A phenylalanine in a surface loop marked the binding site on the target, a HIT domain-containing protein from Pseudomonadota. Neighbouring loops and helices surrounded it with hydrophobic side chains, charged groups and exposed backbone, and a nanobody (VHH) was varied against this surface. All structures and changes in binding were predicted by computer, and none was measured experimentally.

Target sequence: MASINGFNLHERLAADTLSLGRSRLCELRLMNDSTWPWVILVPMRAGIGEIYQLDEADQQRLLWESSELSRGMMVLFAGDKMNVAALGNMVPQLHLHHIVRFEGDPAWPAPVWGKQAPVAYDDAGLARVREQLAPVVAKLQS

Starting nanobody: EVQLVESGGGVVQPGGSLRLSCVASRIDISGYVMAWYRQTPGNQRDWLATITPGGDTKYADSVKGRFTVSRDNAKNTVYLQMNSLRPEDTALYYCRDFPLGYWGQGTLVTVSS

Computed backbone of the complex, before any changes:
Amino acid sequence: MASINGFNLHERLAADTLSLGRSRLCELRLMNDSTWPWVILVPMRAGIGEIYQLDEADQQRLLWESSELSRGMMVLFAGDKMNVAALGNMVPQLHLHHIVRFEGDPAWPAPVWGKQAPVAYDDAGLARVREQLAPVVAKLQS
Amino acid sequence: EVQLVESGGGVVQPGGSLRLSCVASRIDISGYVMAWYRQTPGNQRDWLATITPGGDTKYADSVKGRFTVSRDNAKNTVYLQMNSLRPEDTALYYCRDFPLGYWGQGTLVTVSS
């Protein structure tokens, strides 16, 4: 079996998202849709499509990283709900969405998928959201 | 630093109208969803209205038919036209952007006879 170096981010995830860096376990990706604060955790393990395929230590670490990311995002963006999902029908590589939802957001109360075309961040907005998220990302490296 | 500055609040009689403005600086709002909220003392902020970059709008039931959100991207400004005002509309009114989550200081609307 290939080493940890056998992990590669799926090309569709790479194309649709922007890097926020890495935690201890995950590559962190910002969904390039400015409609919602939307961060994806991708465990850096080769051949993993489902949570149950991670060993127990990695499953526990993923849950902690997901929980701390969610806490940080909800405080930063003053959300009404956090949506967390792993939807692998199009991109089989395990990736865990974290989406801050607001009563009155364009898709509320439905899931965000299929409601509108993505609206890309402009350079200034991207710089600002990266700056806002940086302390949360740093915490996940501990 | 990104700022959102609300204005246009004041004291009006029931049944009256006001137009609120939200002027943004150091962010171009044309690509962002913008929203209006209000807050009474001791309560959470309540969502009122949303406008997308494409101009689609959405309203809370409590204000539907009375309030209209609009935008003027050339002026980097979002508006809330409030008609048929009621005493229960008395609140501090805020705009915000999505997803960056900036809030202004708000503008006070008082509806009393």

Residues were numbered sequentially along each chain, without an antibody numbering scheme. Each mutant was made from, and compared with, the template, meaning the best design up to that point.

## Mutant 1: position 32

Swapping tyrosine 32 to valine in CDR1 made the modelled interface deteriorate sharply. The tyrosine had rested against target Ser34 and Asp122 and hydrogen bonded to the aspartate. Valine, probably too short to reach them, made no stable contact, and neighbouring binder Gly31 lost its backbone hydrogen bond to Ser34.

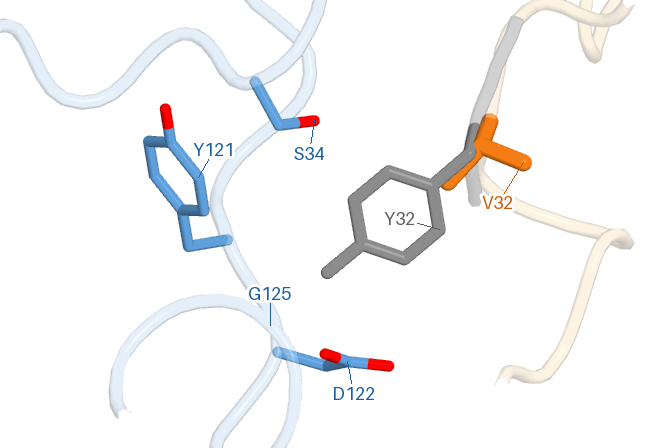
Tyrosine 32 (gray) to valine (orange), with target Ser34, Tyr121, Asp122 and Gly125 in blue. Here and below, any dashes link polar atoms that lie close in one sampled model; only those that persist from model to model count as bonds in the text.

## Mutant 2: position 102

The predicted effect of tyrosine 102 to lysine, in CDR3, was negative. The ring had lain against target Arg128, which the lysine only grazed. Binder Asp97 gained a salt bridge to that arginine, but a flexible, positive side chain was apparently a poor substitute for an aromatic face.

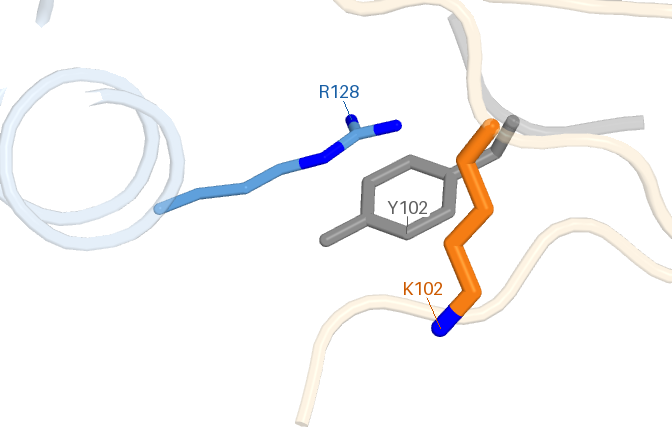
Tyrosine 102 to lysine, beside target Arg128.

## Mutant 3: positions 52, 96 and 98

Together, threonine 52 to aspartate, arginine 96 to leucine and phenylalanine 98 to histidine came out far behind in the prediction. In CDR2, Asp52 merely brushed target Pro106, against which threonine had packed. In CDR3, Leu96 lost the arginine's contacts with target Phe77 and Phe102, while His98 stayed against Phe102 but left target Asp105. The damage could not be assigned to any one swap.

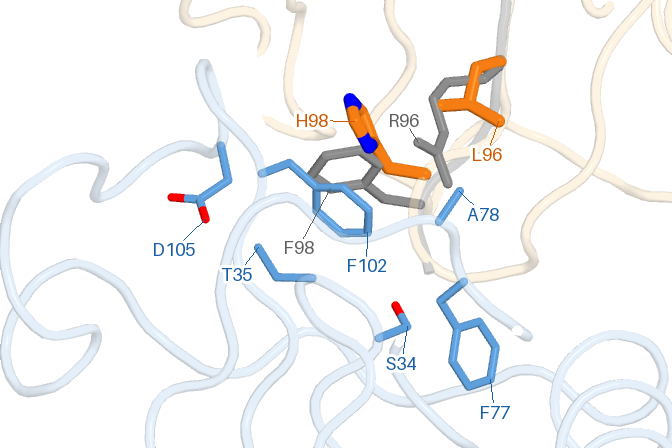
Phenylalanine 98 to histidine and arginine 96 to leucine, with target Phe77, Phe102 and Asp105.

## Mutant 4: position 32

Tyrosine 32 to arginine was predicted to be damaging. Arginine formed a salt bridge with target Asp122, but the ring's packing disappeared, as did the hydrogen bond from binder Gly31 to target Ser34. Charge pairing seemed insufficient to replace them.

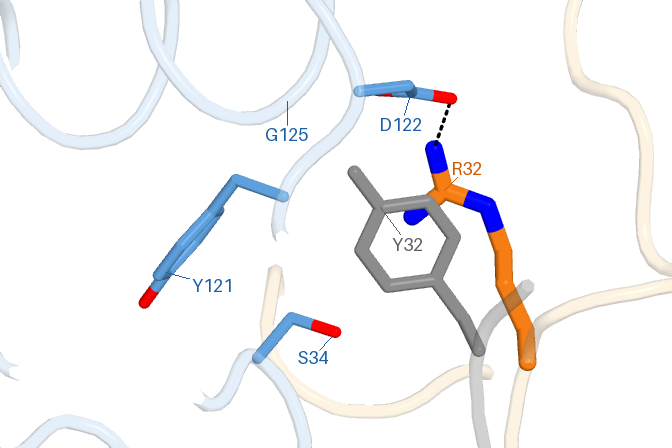
Tyrosine 32 to arginine, near target Ser34 and Asp122.

## Mutant 5: position 96

Changing arginine 96 to aspartate had a strongly negative predicted effect. Arginine had hydrogen bonded to the backbone of target Phe77 and leaned against target Phe102. The mutant could not be placed reliably on the target, so its contacts were unknown. A short carboxylate would plausibly lack both the reach and the hydrogen bond donors of arginine.

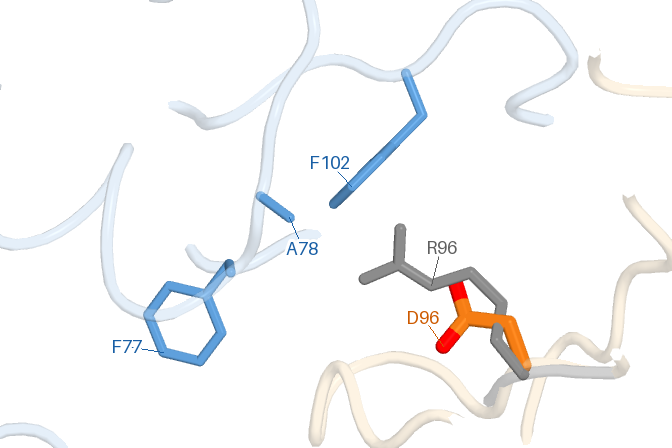
Arginine 96 to aspartate, laid onto the template's pose, with target Phe77, Ala78 and Phe102.

## Mutant 6: position 101

With glycine 101 to asparagine in CDR3, the modelled interface improved, and this mutant became the template. Glycine had made no lasting contact, whereas asparagine hydrogen bonded to the backbone of target Leu76 and settled against Phe77. Binder Arg96 gained a bond to the backbone of target Ala78, though it lost its packing with target Phe102. The small amide appeared well suited to the backbone groups available at this helix end.

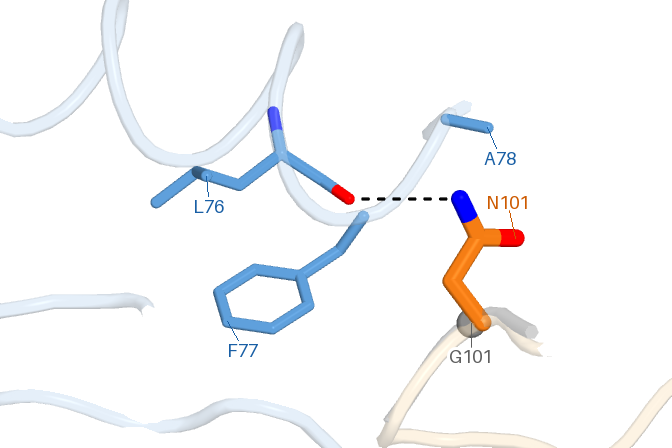
Glycine 101 to asparagine, with target Leu76, Phe77 and Ala78.

## Mutant 7: position 101

Asparagine 101 to arginine fell far behind the new template in the prediction. Arginine lay against target Phe77 and Ala78 but gave up the hydrogen bond to Leu76. Its polar end probably extended too far to meet the same backbone group.

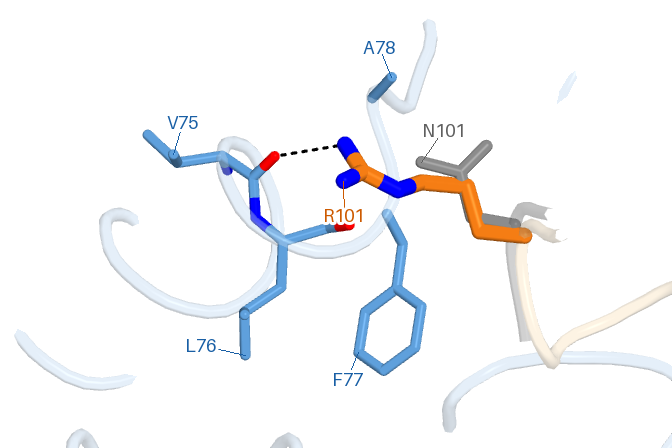
Asparagine 101 to arginine, with target Val75, Leu76, Phe77 and Ala78.

## Mutant 8: position 33

Valine 33 to leucine, in CDR1, was predicted to be tolerated, with no clear gain, and was not kept. Valine had touched target Thr35 and Pro106, while leucine touched target Phe102 and Pro106. One nonpolar contact seemed to have been traded for another of similar worth.

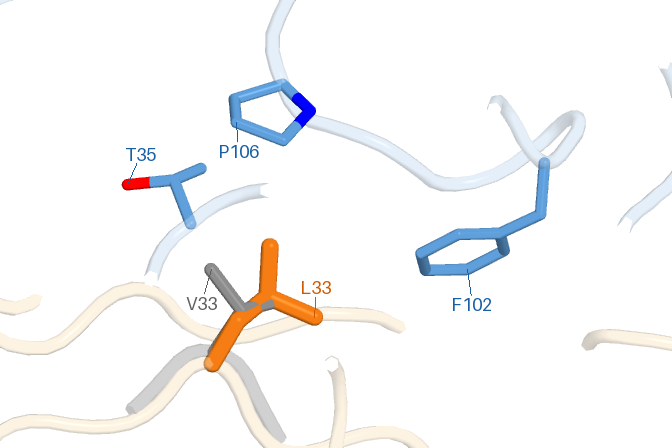
Valine 33 to leucine, among target Thr35, Phe102 and Pro106.

## Mutant 9: position 101

The modelled interface deteriorated on swapping asparagine 101 to glutamine. The longer amide still rested against target Phe77, but its hydrogen bond moved from the backbone of Leu76 to that of Phe77. Binder Val2 and Arg26 also lost contact with target Arg128, suggesting that one extra methylene was enough to disturb the fit.

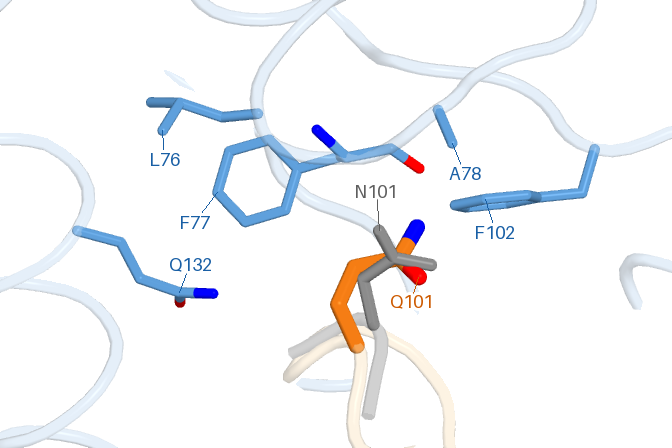
Asparagine 101 to glutamine, near target Leu76, Phe77 and Gln132.

## Mutant 10: position 100

Leucine 100 to arginine, in CDR3, came out behind in the prediction. The backbone hydrogen bond to target Gln132 survived, but the leucine's packing against target Arg128 and Val129 did not. This helix face probably suited a nonpolar side chain better than another positive charge beside Arg128.

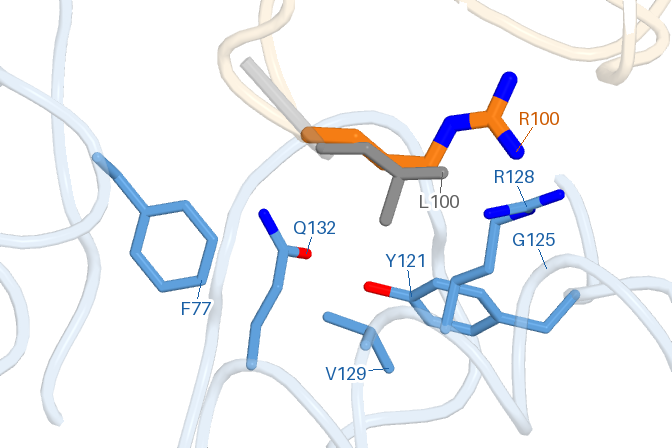
Leucine 100 to arginine, with target Arg128, Val129 and Gln132.

## Mutant 11: position 101

Asparagine 101 to leucine was predicted to be severely damaging. Leucine contacted target Arg128 instead of Leu76 and Phe77. Because it resembles asparagine in size but has no side-chain hydrogen bonding groups, the result pointed to a need for polarity as well as suitable length.

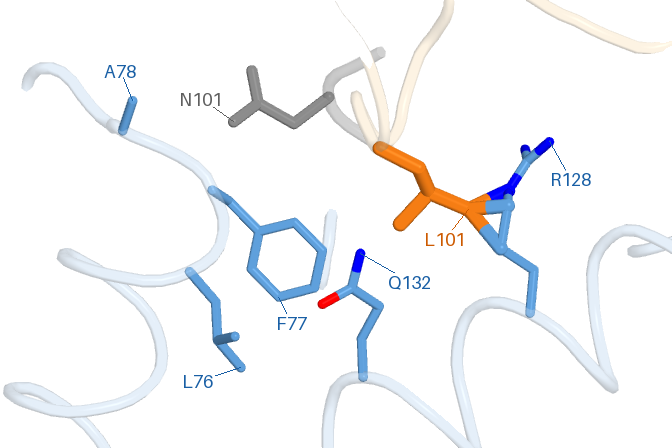
Asparagine 101 to leucine, with target Leu76, Phe77 and Arg128.

## Mutant 12: positions 26, 32 and 102

Combining arginine 26 to histidine, tyrosine 32 to lysine and tyrosine 102 to tryptophan had a large negative predicted effect. His26 lost the backbone hydrogen bond to target Arg128, although Trp102 maintained the aromatic contact there. Lys32 formed a salt bridge with target Asp122 but abandoned the tyrosine's packing against Ser34 and Tyr121. That exchange resembled mutant 4, though its share of the loss was not isolated.

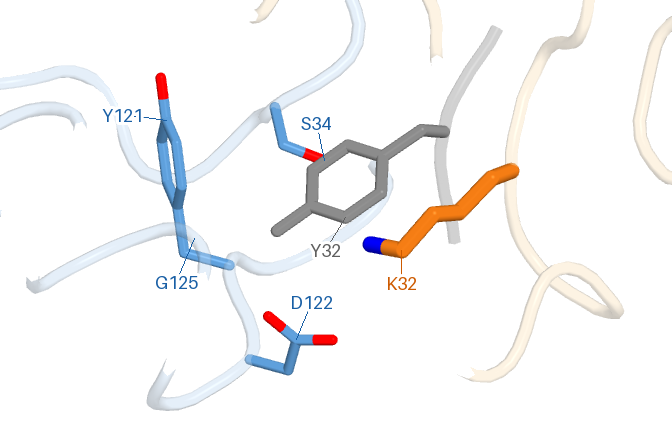
Tyrosine 32 to lysine, with target Ser34, Tyr121 and Asp122.

## Mutant 13: position 98

Phenylalanine 98 to tryptophan was predicted to be advantageous and joined Asn101 in the template. Phenylalanine had touched target Thr35, Trp36, Pro37, Val100 and Phe102, whereas tryptophan lay against Phe102 and Asp105. These narrower contacts did not by themselves explain the gain. A shift in seating may have contributed, since binder Pro99 gained a backbone hydrogen bond to target Gln132, and binder Trp47 and Leu100 met target Glu103 and Gly125, respectively.

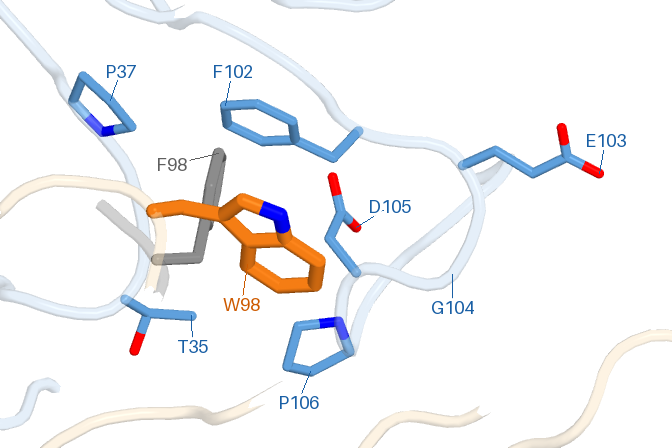
Phenylalanine 98 to tryptophan, with target Thr35, Pro37, Phe102 and Asp105.

## Mutant 14: position 32

After the swap of tyrosine 32 to isoleucine, the modelled interface deteriorated markedly. Isoleucine kept neither the packing against target Ser34, Tyr121 and Asp122 nor the hydrogen bond to Asp122. As with valine, a short, branched side chain seemed unable to span the gap.

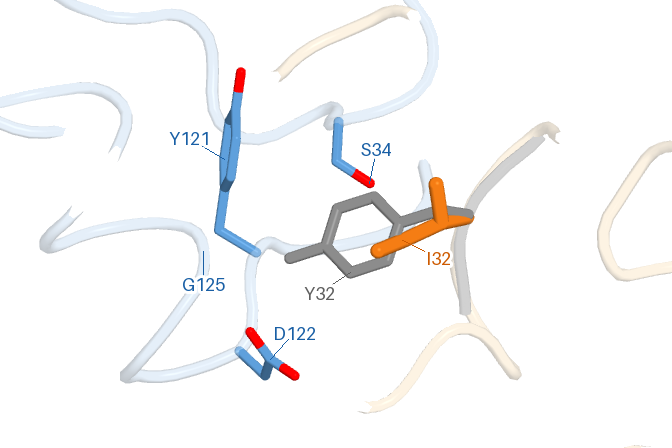
Tyrosine 32 to isoleucine, with target Ser34, Tyr121 and Asp122.

## Mutant 15: position 31

Glycine 31 to valine came out about level in the prediction, leaving the template unchanged. Valine preserved the backbone hydrogen bond to target Ser34 and added contact with Val119 and Asp122. Losses elsewhere may have offset this, as binder Val33 left target Pro106 and binder Asn101 lost a bond to target Gln132.

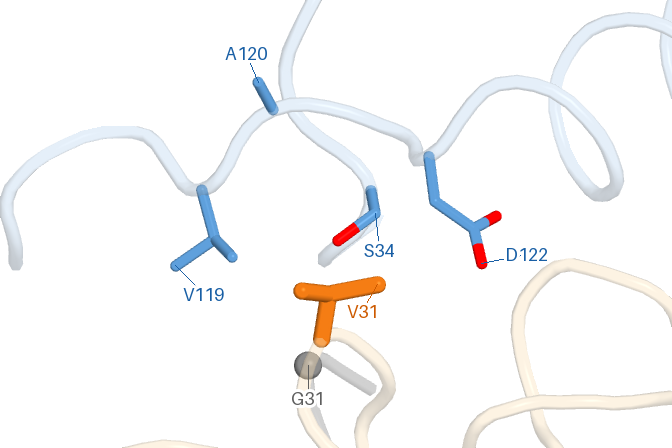
Glycine 31 to valine, with target Ser34, Val119, Ala120 and Asp122.

## Mutant 16: positions 31, 32 and 98

Glycine 31 to arginine, tyrosine 32 to arginine and tryptophan 98 to leucine jointly came out ahead in the prediction, and all were carried forward. Arg31 exchanged the glycine's bond to target Ser34 for one to the backbone of Ala120, and lay against Asp122. Arg32 gave up the tyrosine's contacts but hydrogen bonded to Ser34. Leu98 retained contact with target Phe102 and Asp105 and added Gly104.

Arg32 alone had been unfavourable in the starting design, so its effect may have depended on its neighbours, or the other swaps may have outweighed it. No single swap could be credited.

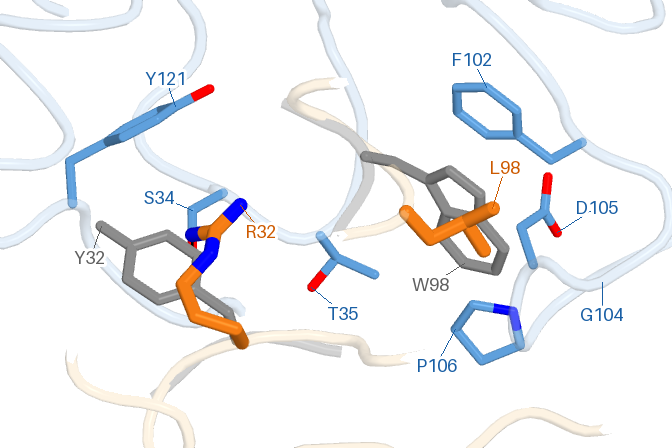
Tryptophan 98 to leucine and tyrosine 32 to arginine, with target Ser34, Phe102, Gly104 and Asp105.

## Mutant 17: position 32

The predicted effect of arginine 32 to methionine was roughly neutral, and the template kept its arginine. Methionine rested against target Ser34 instead of hydrogen bonding to it, while binder Arg31 gained a backbone bond to that serine and contact with target Val119. A positive charge at position 32 therefore seemed dispensable in this setting.

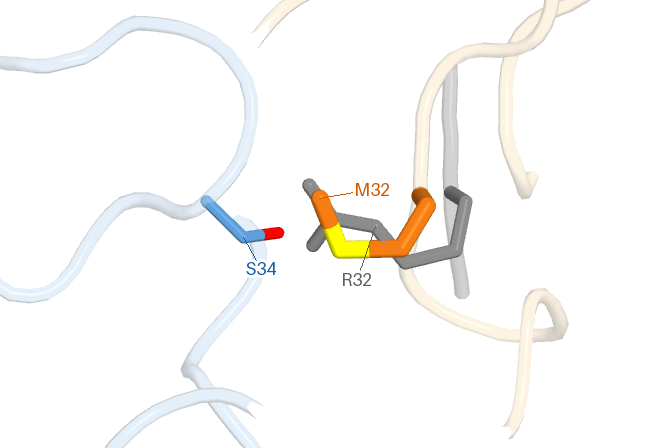
Arginine 32 to methionine, beside target Ser34.

## The resulting design

Mutant 16 was the best design overall, far ahead of the starting nanobody in the prediction, and its interface was modelled with confidence. It differed from the start by glycine 31 to arginine, tyrosine 32 to arginine, phenylalanine 98 to leucine and glycine 101 to asparagine.

Final nanobody: EVQLVESGGGVVQPGGSLRLSCVASRIDISRRVMAWYRQTPGNQRDWLATITPGGDTKYADSVKGRFTVSRDNAKNTVYLQMNSLRPEDTALYYCRDLPLNYWGQGTLVTVSS

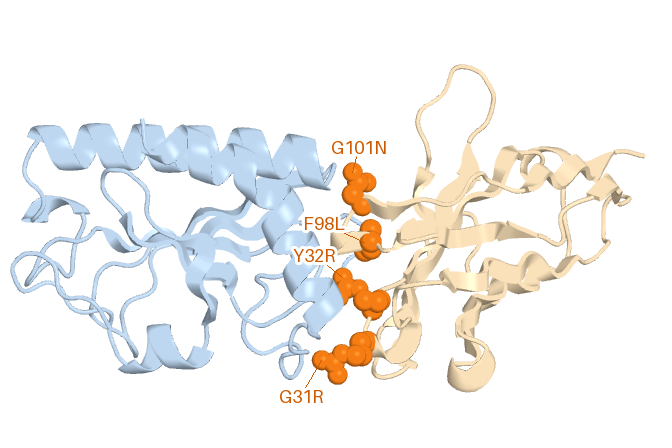
The final complex, with the target pale blue, the binder pale orange and the changed side chains as orange spheres.

## What the predictions favoured

The predictions favoured a CDR3 that combined hydrogen bonds to target backbone with nonpolar packing. Binder Arg96 and Asn101 engaged the helix end at target Leu76 and Phe77. Position 98 suited a hydrophobic side chain against target Phe102 and Asp105, either tryptophan or, alongside the CDR1 swaps, leucine. Binder Leu100 and Tyr102 offered aliphatic and aromatic surfaces to target Val129 and Arg128. Binder Trp47, Thr50 and Lys58 contacted the target loop from Glu103 to Trp108 but were never varied.

In CDR1, the favoured side chains at position 32 reached target Ser34: tyrosine originally, and arginine or methionine once Arg31 and Leu98 were present. Positions 31 and 33 accepted larger residues. The predictions argued against valine or isoleucine at 32, aspartate at 96, arginine at 100, lysine at 102, and longer or nonpolar replacements for Asn101. New salt bridges did not rescue any mutant that had surrendered close packing to form them.